Designing a minibinder against a PTS sugar transporter subunit IIB

How can a small helical protein grip a surface that mixes exposed backbone, greasy side chains and charge? That is the problem posed by this site on the PTS sugar transporter subunit IIB of Aerococcus christensenii. Every structure and outcome here is a model's prediction, and none is measured.

Target sequence: MIHIILACAAGMSTSMLVTQMQKAAKTQEEEVSIRAISTSEIDHVVATEKVDLILLGPQVKYQEKTIKERVQSQGVPVAVIAMSDYGRMDGKAVLKAALQMIKG

Starting binder, 80 residues: GKSIEELLEEVVKEVAESQPGEEREEARVLAIHFKQEILALLKKGKKEEVKAMIKNLGEMFPSEKLDEILRELMKEVEEQ

Predicted starting complex, target first:
């Protein structure tokens, strides 16, 4: 099962996009776990759970470099969600991009 | 003067109006989520994160009108 984490500053703004991604995953019969957290929770989550990808909301793009450095030892990739995909709440597009980053 | 909430409403309006056509509603959604997160962080006293988010917003949406609103918003956040 693939584990994807979406993160924003307060843990609220990415929740709807998570729901849309979960709907897309169900329709495509993808076995994924998708959760929304705040960026302050990232260190704890990657230390205690399996994480295959972290996606940052555009609002916290300024944290991308620091977050990548903080999770580098766990080998967890980090990317920022495209503004257009976020603004449209395009769960299918975000999920497709996420799976490409994980699978390669 | 204007409250932080009033300035954030102006931010949402200007971000949306700065974008053409279909991109306008996409930008409005993003700006609303910026507003929600800024307000939540202010309640937690996380002023430095709020300032960073304001700067990030201005970089994402280059606009002279927005920059004026963001400067006023930054001043109000500093004074909290």
């Amino acid at each position: 099962m693939i584990h994807i984490i979406l993160a924003c500053a307060a843990g609220m703004s990415t929740s709807m996009l998570v729901t849309q991604m979960q709907k897309a995953a169900k329709t495509q019969e993808e076995e994924v776990s998708i959760r929304a957290i705040s960026t302050s929770e990232i260190d704890h989550v990657v230390a205690t759970e399996k994480v295959d990808l972290i996606l940052l909301g555009p609002q916290v793009k300024y944290q991308e470099k620091t977050i990548k450095e903080r999770v580098q030892s766990q080998g967890v990739p980090v990317a920022v969600i495209a503004m257009s995909d976020y603004g449209r709440m395009d769960g299918k597009a975000v999920l497709k991009a996420a799976l490409q980053m994980i699978k390669g | 003067g204007k409250s932080i909430e009033e300035l954030l409403e102006e931010v949402v309006k200007e971000v949306a109006e700065s974008q053409p056509g279909e991109e306008r509603e996409e930008a409005r959604v993003l700006a609303i989520h910026f507003k929600q997160e800024i307000l939540a962080l202010l309640k937690k006293g996380k002023k430095e994160e709020v300032k960073a988010m304001i700067k990030n917003l201005g970089e994402m949406f280059p606009s002279e009108k927005l920059d004026e609103i963001l400067r006023e918003l930054m001043k109000e956040v500093e004074e909290q």

The target presents a loop from A9 to S13, a stretch from P58 to Y62, and a patch from M83 to M89. The binder meets them with its second and third helices. Each variant is made from the template, meaning the best design so far, and compared with it. Mutations always refer to the binder.

1. Problem: What does F34L+E37Y do in the second helix? Solution: The variant is far less likely to bind, by the model. In the template, F34 rests against the target's Q59, while E37 touches C8, A9 and Q59 and hydrogen-bonds to S13. The variant cannot be placed reliably. Replacing an acid with a bulky ring may be responsible, but the two mutations cannot be separated.

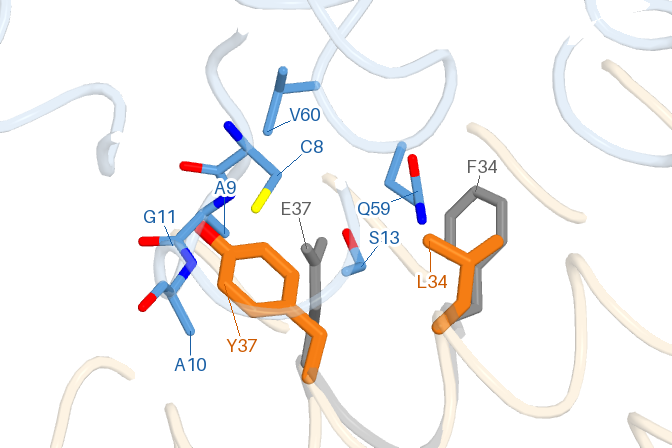
F34L+E37Y is overlaid on the template's pose near target C8, A9, S13 and Q59, with old side chains gray, new ones orange and target residues blue. Each close-up shows one of several predicted models, with close polar atoms joined by dashes; the description keeps to bonds found in a majority of the models.

2. Problem: How does N56I, in the third helix, fare? Solution: It is a large predicted loss. N56 hydrogen-bonds to the backbone of target P58 and Q59 and lies against Y62. Isoleucine's branched shape may fit poorly here, although the model finds no dependable arrangement in which to check.

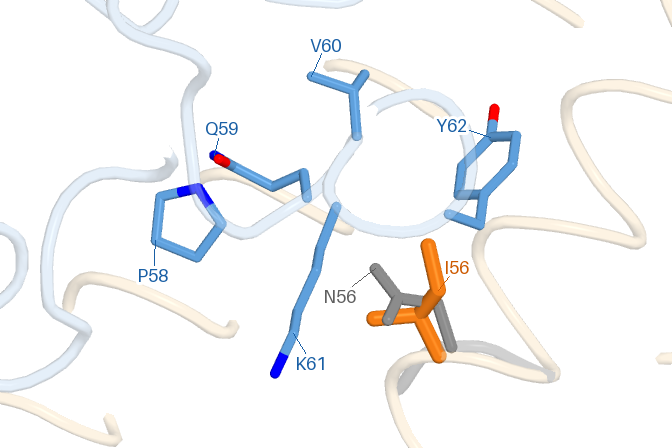
N56I is overlaid on the template's pose beside target P58, Q59 and Y62.

3. Problem: What happens when L30I moves a branch point in the second helix? Solution: The mutation is predicted to strengthen binding. L30 contacts target P58, Q59, M83 and Y86, whereas I30 contacts M83 and G87 and has a backbone hydrogen bond with Q59. Binder E37 leaves Q59 and gains hydrogen bonds to the backbone of A9 and A10, and binder F61 reaches M83. The new shape seems to reseat the helix. L30I joins the template.

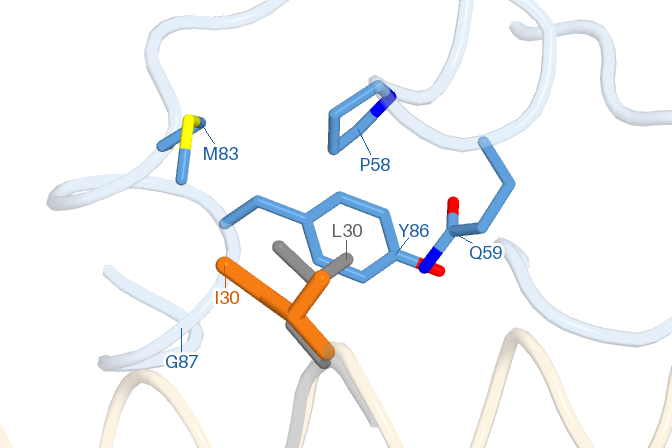
L30I is shown among target P58, Q59, M83, Y86 and G87.

4. Problem: What comes of E37M, which trades an acid for a flexible hydrophobic chain? Solution: It scores far below the template. E37 hydrogen-bonds to target S13 and the backbone of A9 and A10. Methionine is similar in length but lacks the carboxylate, which probably explains why the binder no longer docks convincingly.

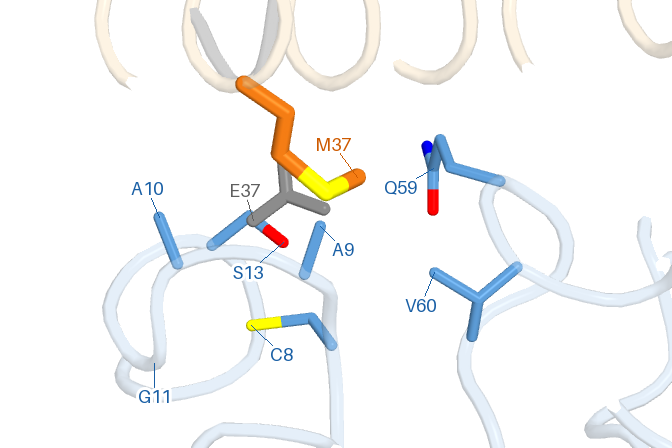
E37M is overlaid on the template's pose near target A9, A10 and S13.

5. Problem: How does an aromatic ring perform in N56Y? Solution: This variant is more likely to bind, by the model. The hydrogen bonds from N56 to the target backbone disappear, and Y56 instead lies against Q59, K61 and Y62. Elsewhere, binder I30 settles against Q59, and E37 and L41 against A10. Those hydrogen bonds are evidently dispensable, and a broad ring may cover this surface in a way isoleucine cannot. N56Y is carried forward.

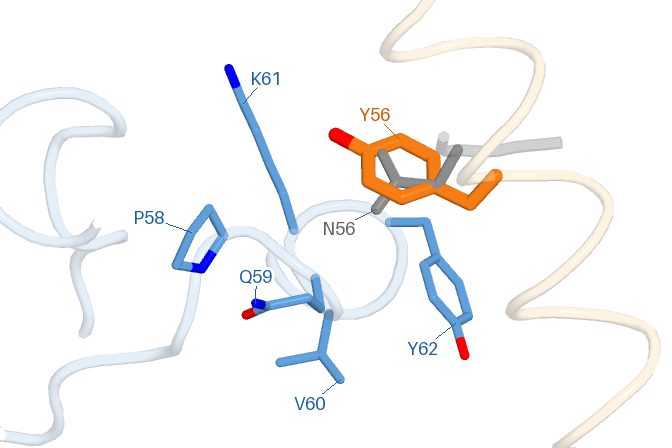
N56Y is shown beside target Q59, K61 and Y62.

6. Problem: What is the effect of E37N, a shorter, neutral, polar side chain? Solution: The predicted loss is large, and no trustworthy complex emerges. E37 nestles against target C8, A9, A10 and S13, hydrogen-bonding to the alanines' backbone. Asparagine can also form hydrogen bonds, so polarity alone appears insufficient. Backbone NH groups carry partial positive charge and may need an anion.

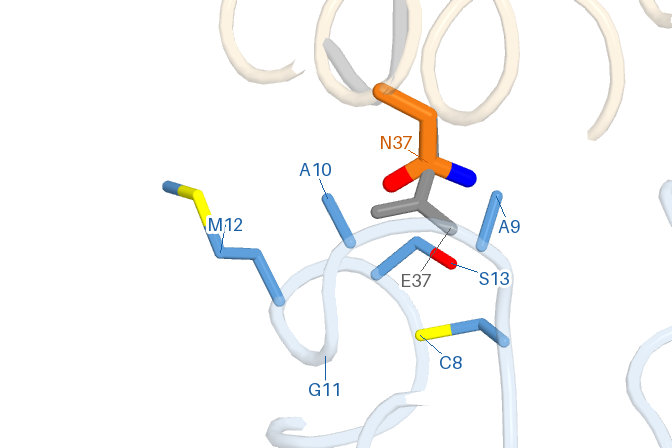
E37N is overlaid on the template's pose near target C8 through S13.

7. Problem: What follows when H33G+E37D shortens two side chains in the second helix? Solution: The pair is a large predicted gain. H33 hydrogen-bonds to target Y86 and the backbone of S13, while G33 only grazes that region. D37 keeps the backbone bonds to A9 and A10, adds others to the backbone of M12 and S13, and bonds to the S13 side chain. Binder V29 now reaches Y86 and M89, and I30 reaches Y86. Removing histidine may let the helix approach while the shorter acid fits the loop, but neither mutation can be credited alone. Both enter the template.

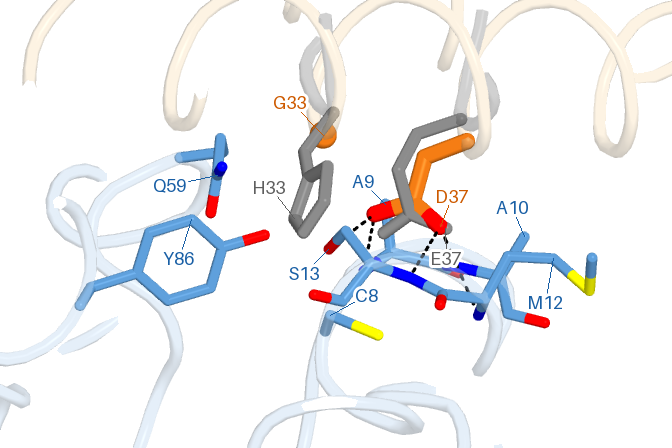
H33G+E37D is shown with target A9, A10, M12, S13 and Y86.

8. Problem: What does the charge reversal E25R do in the second helix? Solution: The variant scores level with the template and is not kept. E25 only brushes target G87, and R25 brushes G87 and R88. This position is probably too peripheral for its charge to matter.

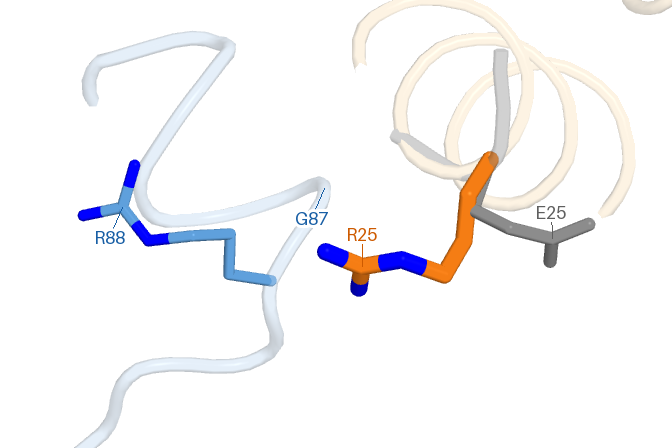
E25R is shown near target G87 and R88.

9. Problem: How does E26K+L41V, at opposite ends of the contact along that helix, compare? Solution: It is predicted to weaken binding greatly. E26 forms a salt bridge with target R88, whereas K26 brings a positive charge beside it. V41 keeps leucine's contact with A9 but loses A10. Binder I30 also slips off Q59, and D37 loses contact with A10 and its bond to the M12 backbone. Repulsion and poorer packing could both contribute.

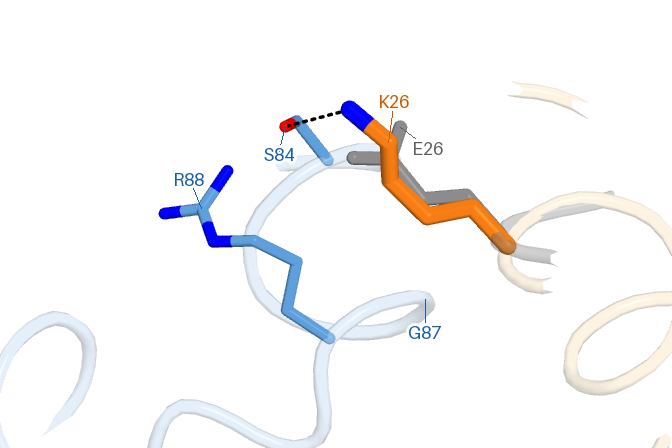
E26K is shown near target S84, G87 and R88.

10. Problem: What about E26D, which shortens the acid? Solution: Predicted binding is about unchanged, so E26 stays. D26 retains the salt bridge with target R88 and the contact with G87, although it no longer reaches S84, and binder V29 loses M89. Charge seems to matter more than length here.

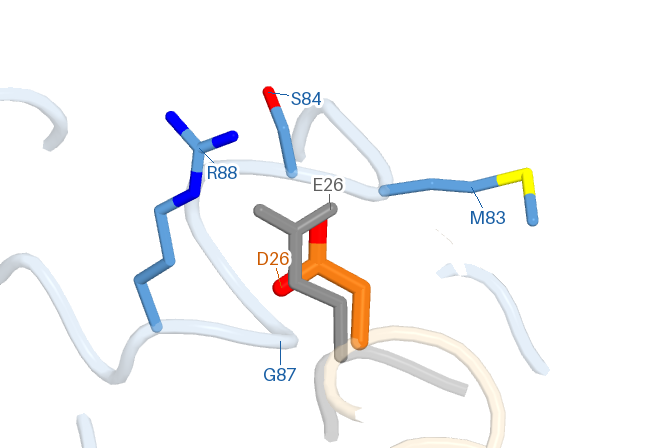
E26D is shown near target S84, G87 and R88.

11. Problem: What does K44L do late in the second helix? Solution: The variant is about as likely to bind, by the model, and is set aside. K44 just skims target A10, and L44 makes no lasting contact. The hydrophobic side chain apparently has nothing to bury itself against.

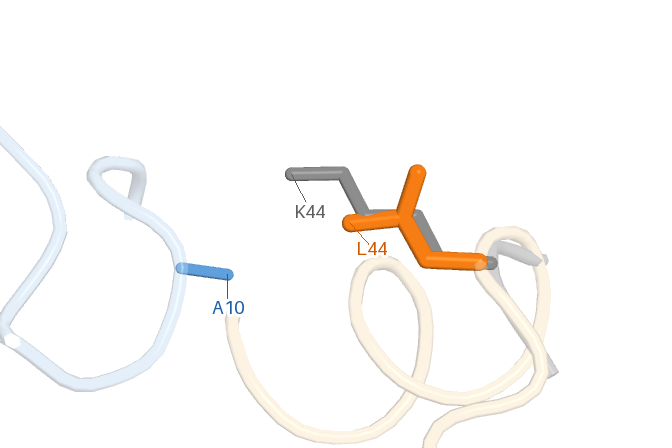
K44L is shown near target A10.

12. Problem: How does the branched hydrophobic side chain of D37I fare? Solution: It scores far below the template, with no reliable docking. D37 hydrogen-bonds to the backbone of target A9, A10, M12 and S13, which isoleucine's side chain cannot do. As with methionine and asparagine, the missing carboxylate is the likely cause.

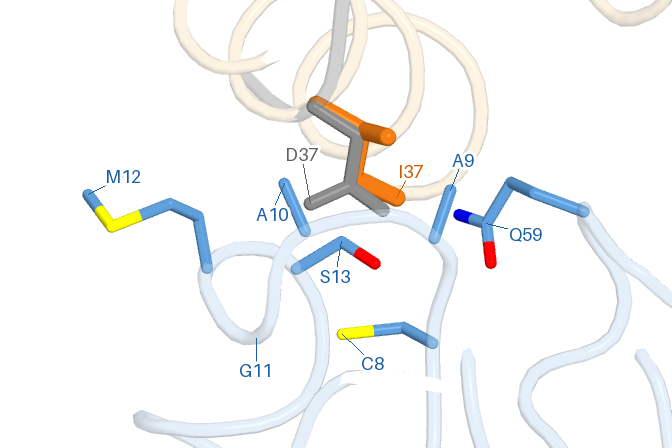
D37I is overlaid on the template's pose near target C8 through S13 and Q59.

13. Problem: What happens when L41Y+M53Y puts a ring on each contacting helix? Solution: The result is a large predicted loss. Y41 keeps leucine's contacts with target A9 and A10 and adds a hydrogen bond to the A9 backbone. Y53 touches Q59 and Y62 as well as methionine's partner, A9. However, binder A52 loses Y62 and Y56 loses K61. The added bulk may displace the third helix, though either ring could be responsible.

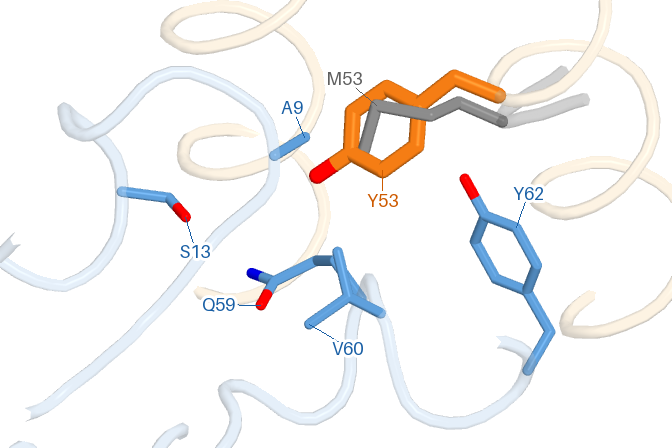
M53Y is shown near target A9, Q59 and Y62.

14. Problem: What does K46Q change in the loop between these helices? Solution: It brings neither a predicted gain nor a loss, and the template stands. K46 has only a marginal contact with target S40, and Q46 has no consistent partner, so little seems to be at stake.

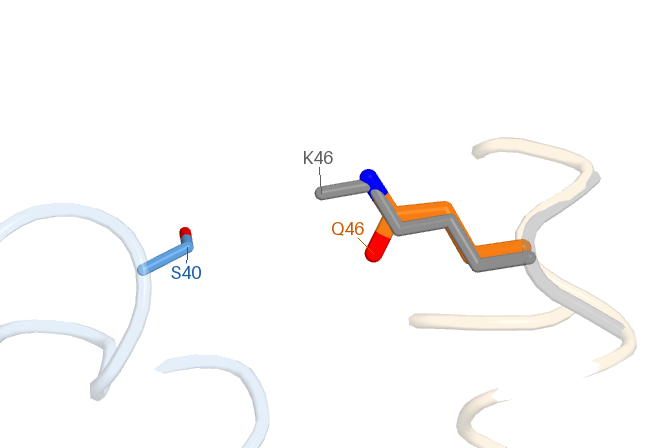
K46Q is shown near target S40.

15. Problem: How does M60L, in the third helix, compare? Solution: It scores about the same, and M60 is retained. Both side chains lie against target M83, suggesting that either medium-sized hydrophobic residue serves.

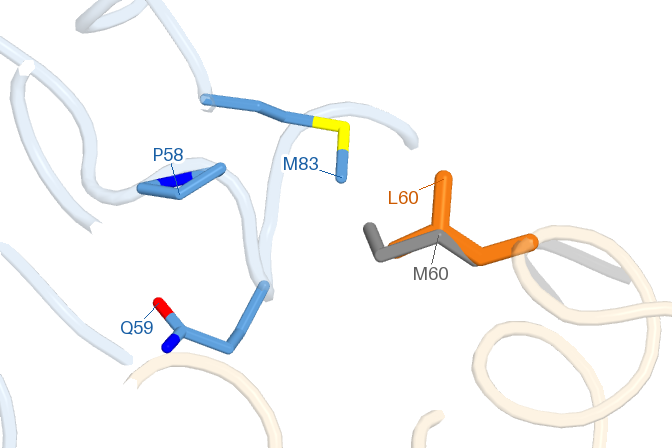
M60L is shown near target P58, Q59 and M83.

16. Problem: What comes of two hydrophobic exchanges, V29I+F34M? Solution: The pair is predicted to weaken binding. I29 keeps valine's contacts with target Y86 and G87 but loses M89, while M34 touches Q59 just as F34 does. These small differences do not clearly explain the result or show which mutation matters.

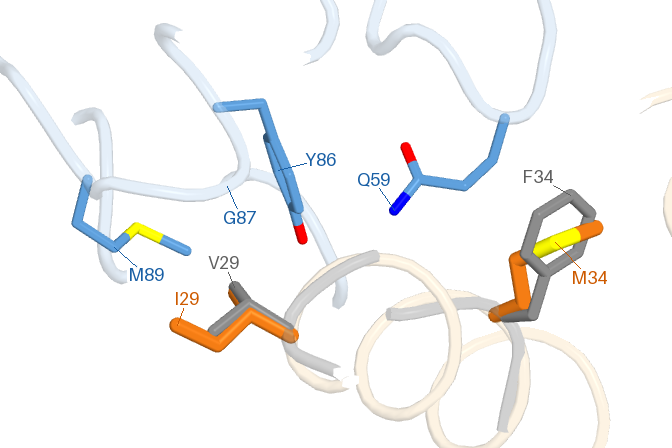
V29I+F34M is shown with target Q59, Y86, G87 and M89.

17. Problem: And what of polar side chains at the same positions, V29Q+F34Q? Solution: This variant is much less likely to bind, by the model. Q29 touches target G87 but loses Y86 and M89, and Q34 still meets Q59. Binder M60 shifts from M83 to Q59. Lost hydrophobic packing is a plausible cause, although the mutations are not tested separately.

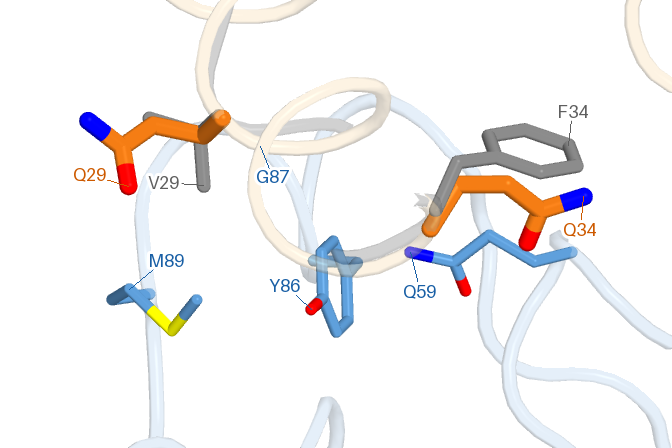
V29Q+F34Q is shown with target Q59, Y86, G87 and M89.

The best design is the template from variant 7, carrying L30I+H33G+E37D+N56Y. It scores far above the starting binder, and the model is confident in its interface.

Final sequence: GKSIEELLEEVVKEVAESQPGEEREEARVIAIGFKQDILALLKKGKKEEVKAMIKYLGEMFPSEKLDEILRELMKEVEEQ

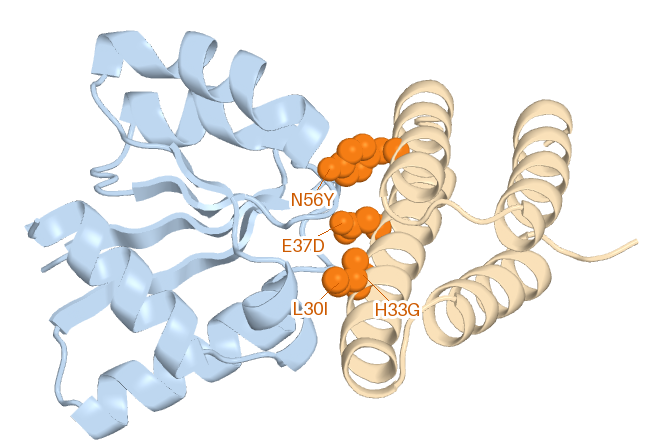
The final complex has the target in pale blue, the binder in pale orange, and side chains that differ from the start as orange spheres.

What does this target want? Above all, the predictions favor a carboxylate at binder position 37, facing the target's loop from A9 to S13, best as aspartate paired with glycine at 33. They favor isoleucine at 30 against Q59, M83 and Y86, and tyrosine at 56 across Q59, K61 and Y62. Either acid at 26 can pair with R88, and methionine or leucine at 60 can cover M83. Binder V29, F34, L41 and M53 are best left as they are, though the evidence comes only from paired mutations. Positions 25, 44 and 46 appear tolerant.

The predictions argue against a neutral residue at 37 and isoleucine at 56. They also disfavor lysine at 26 with valine at 41, tyrosines at both 41 and 53, and glutamines at both 29 and 34.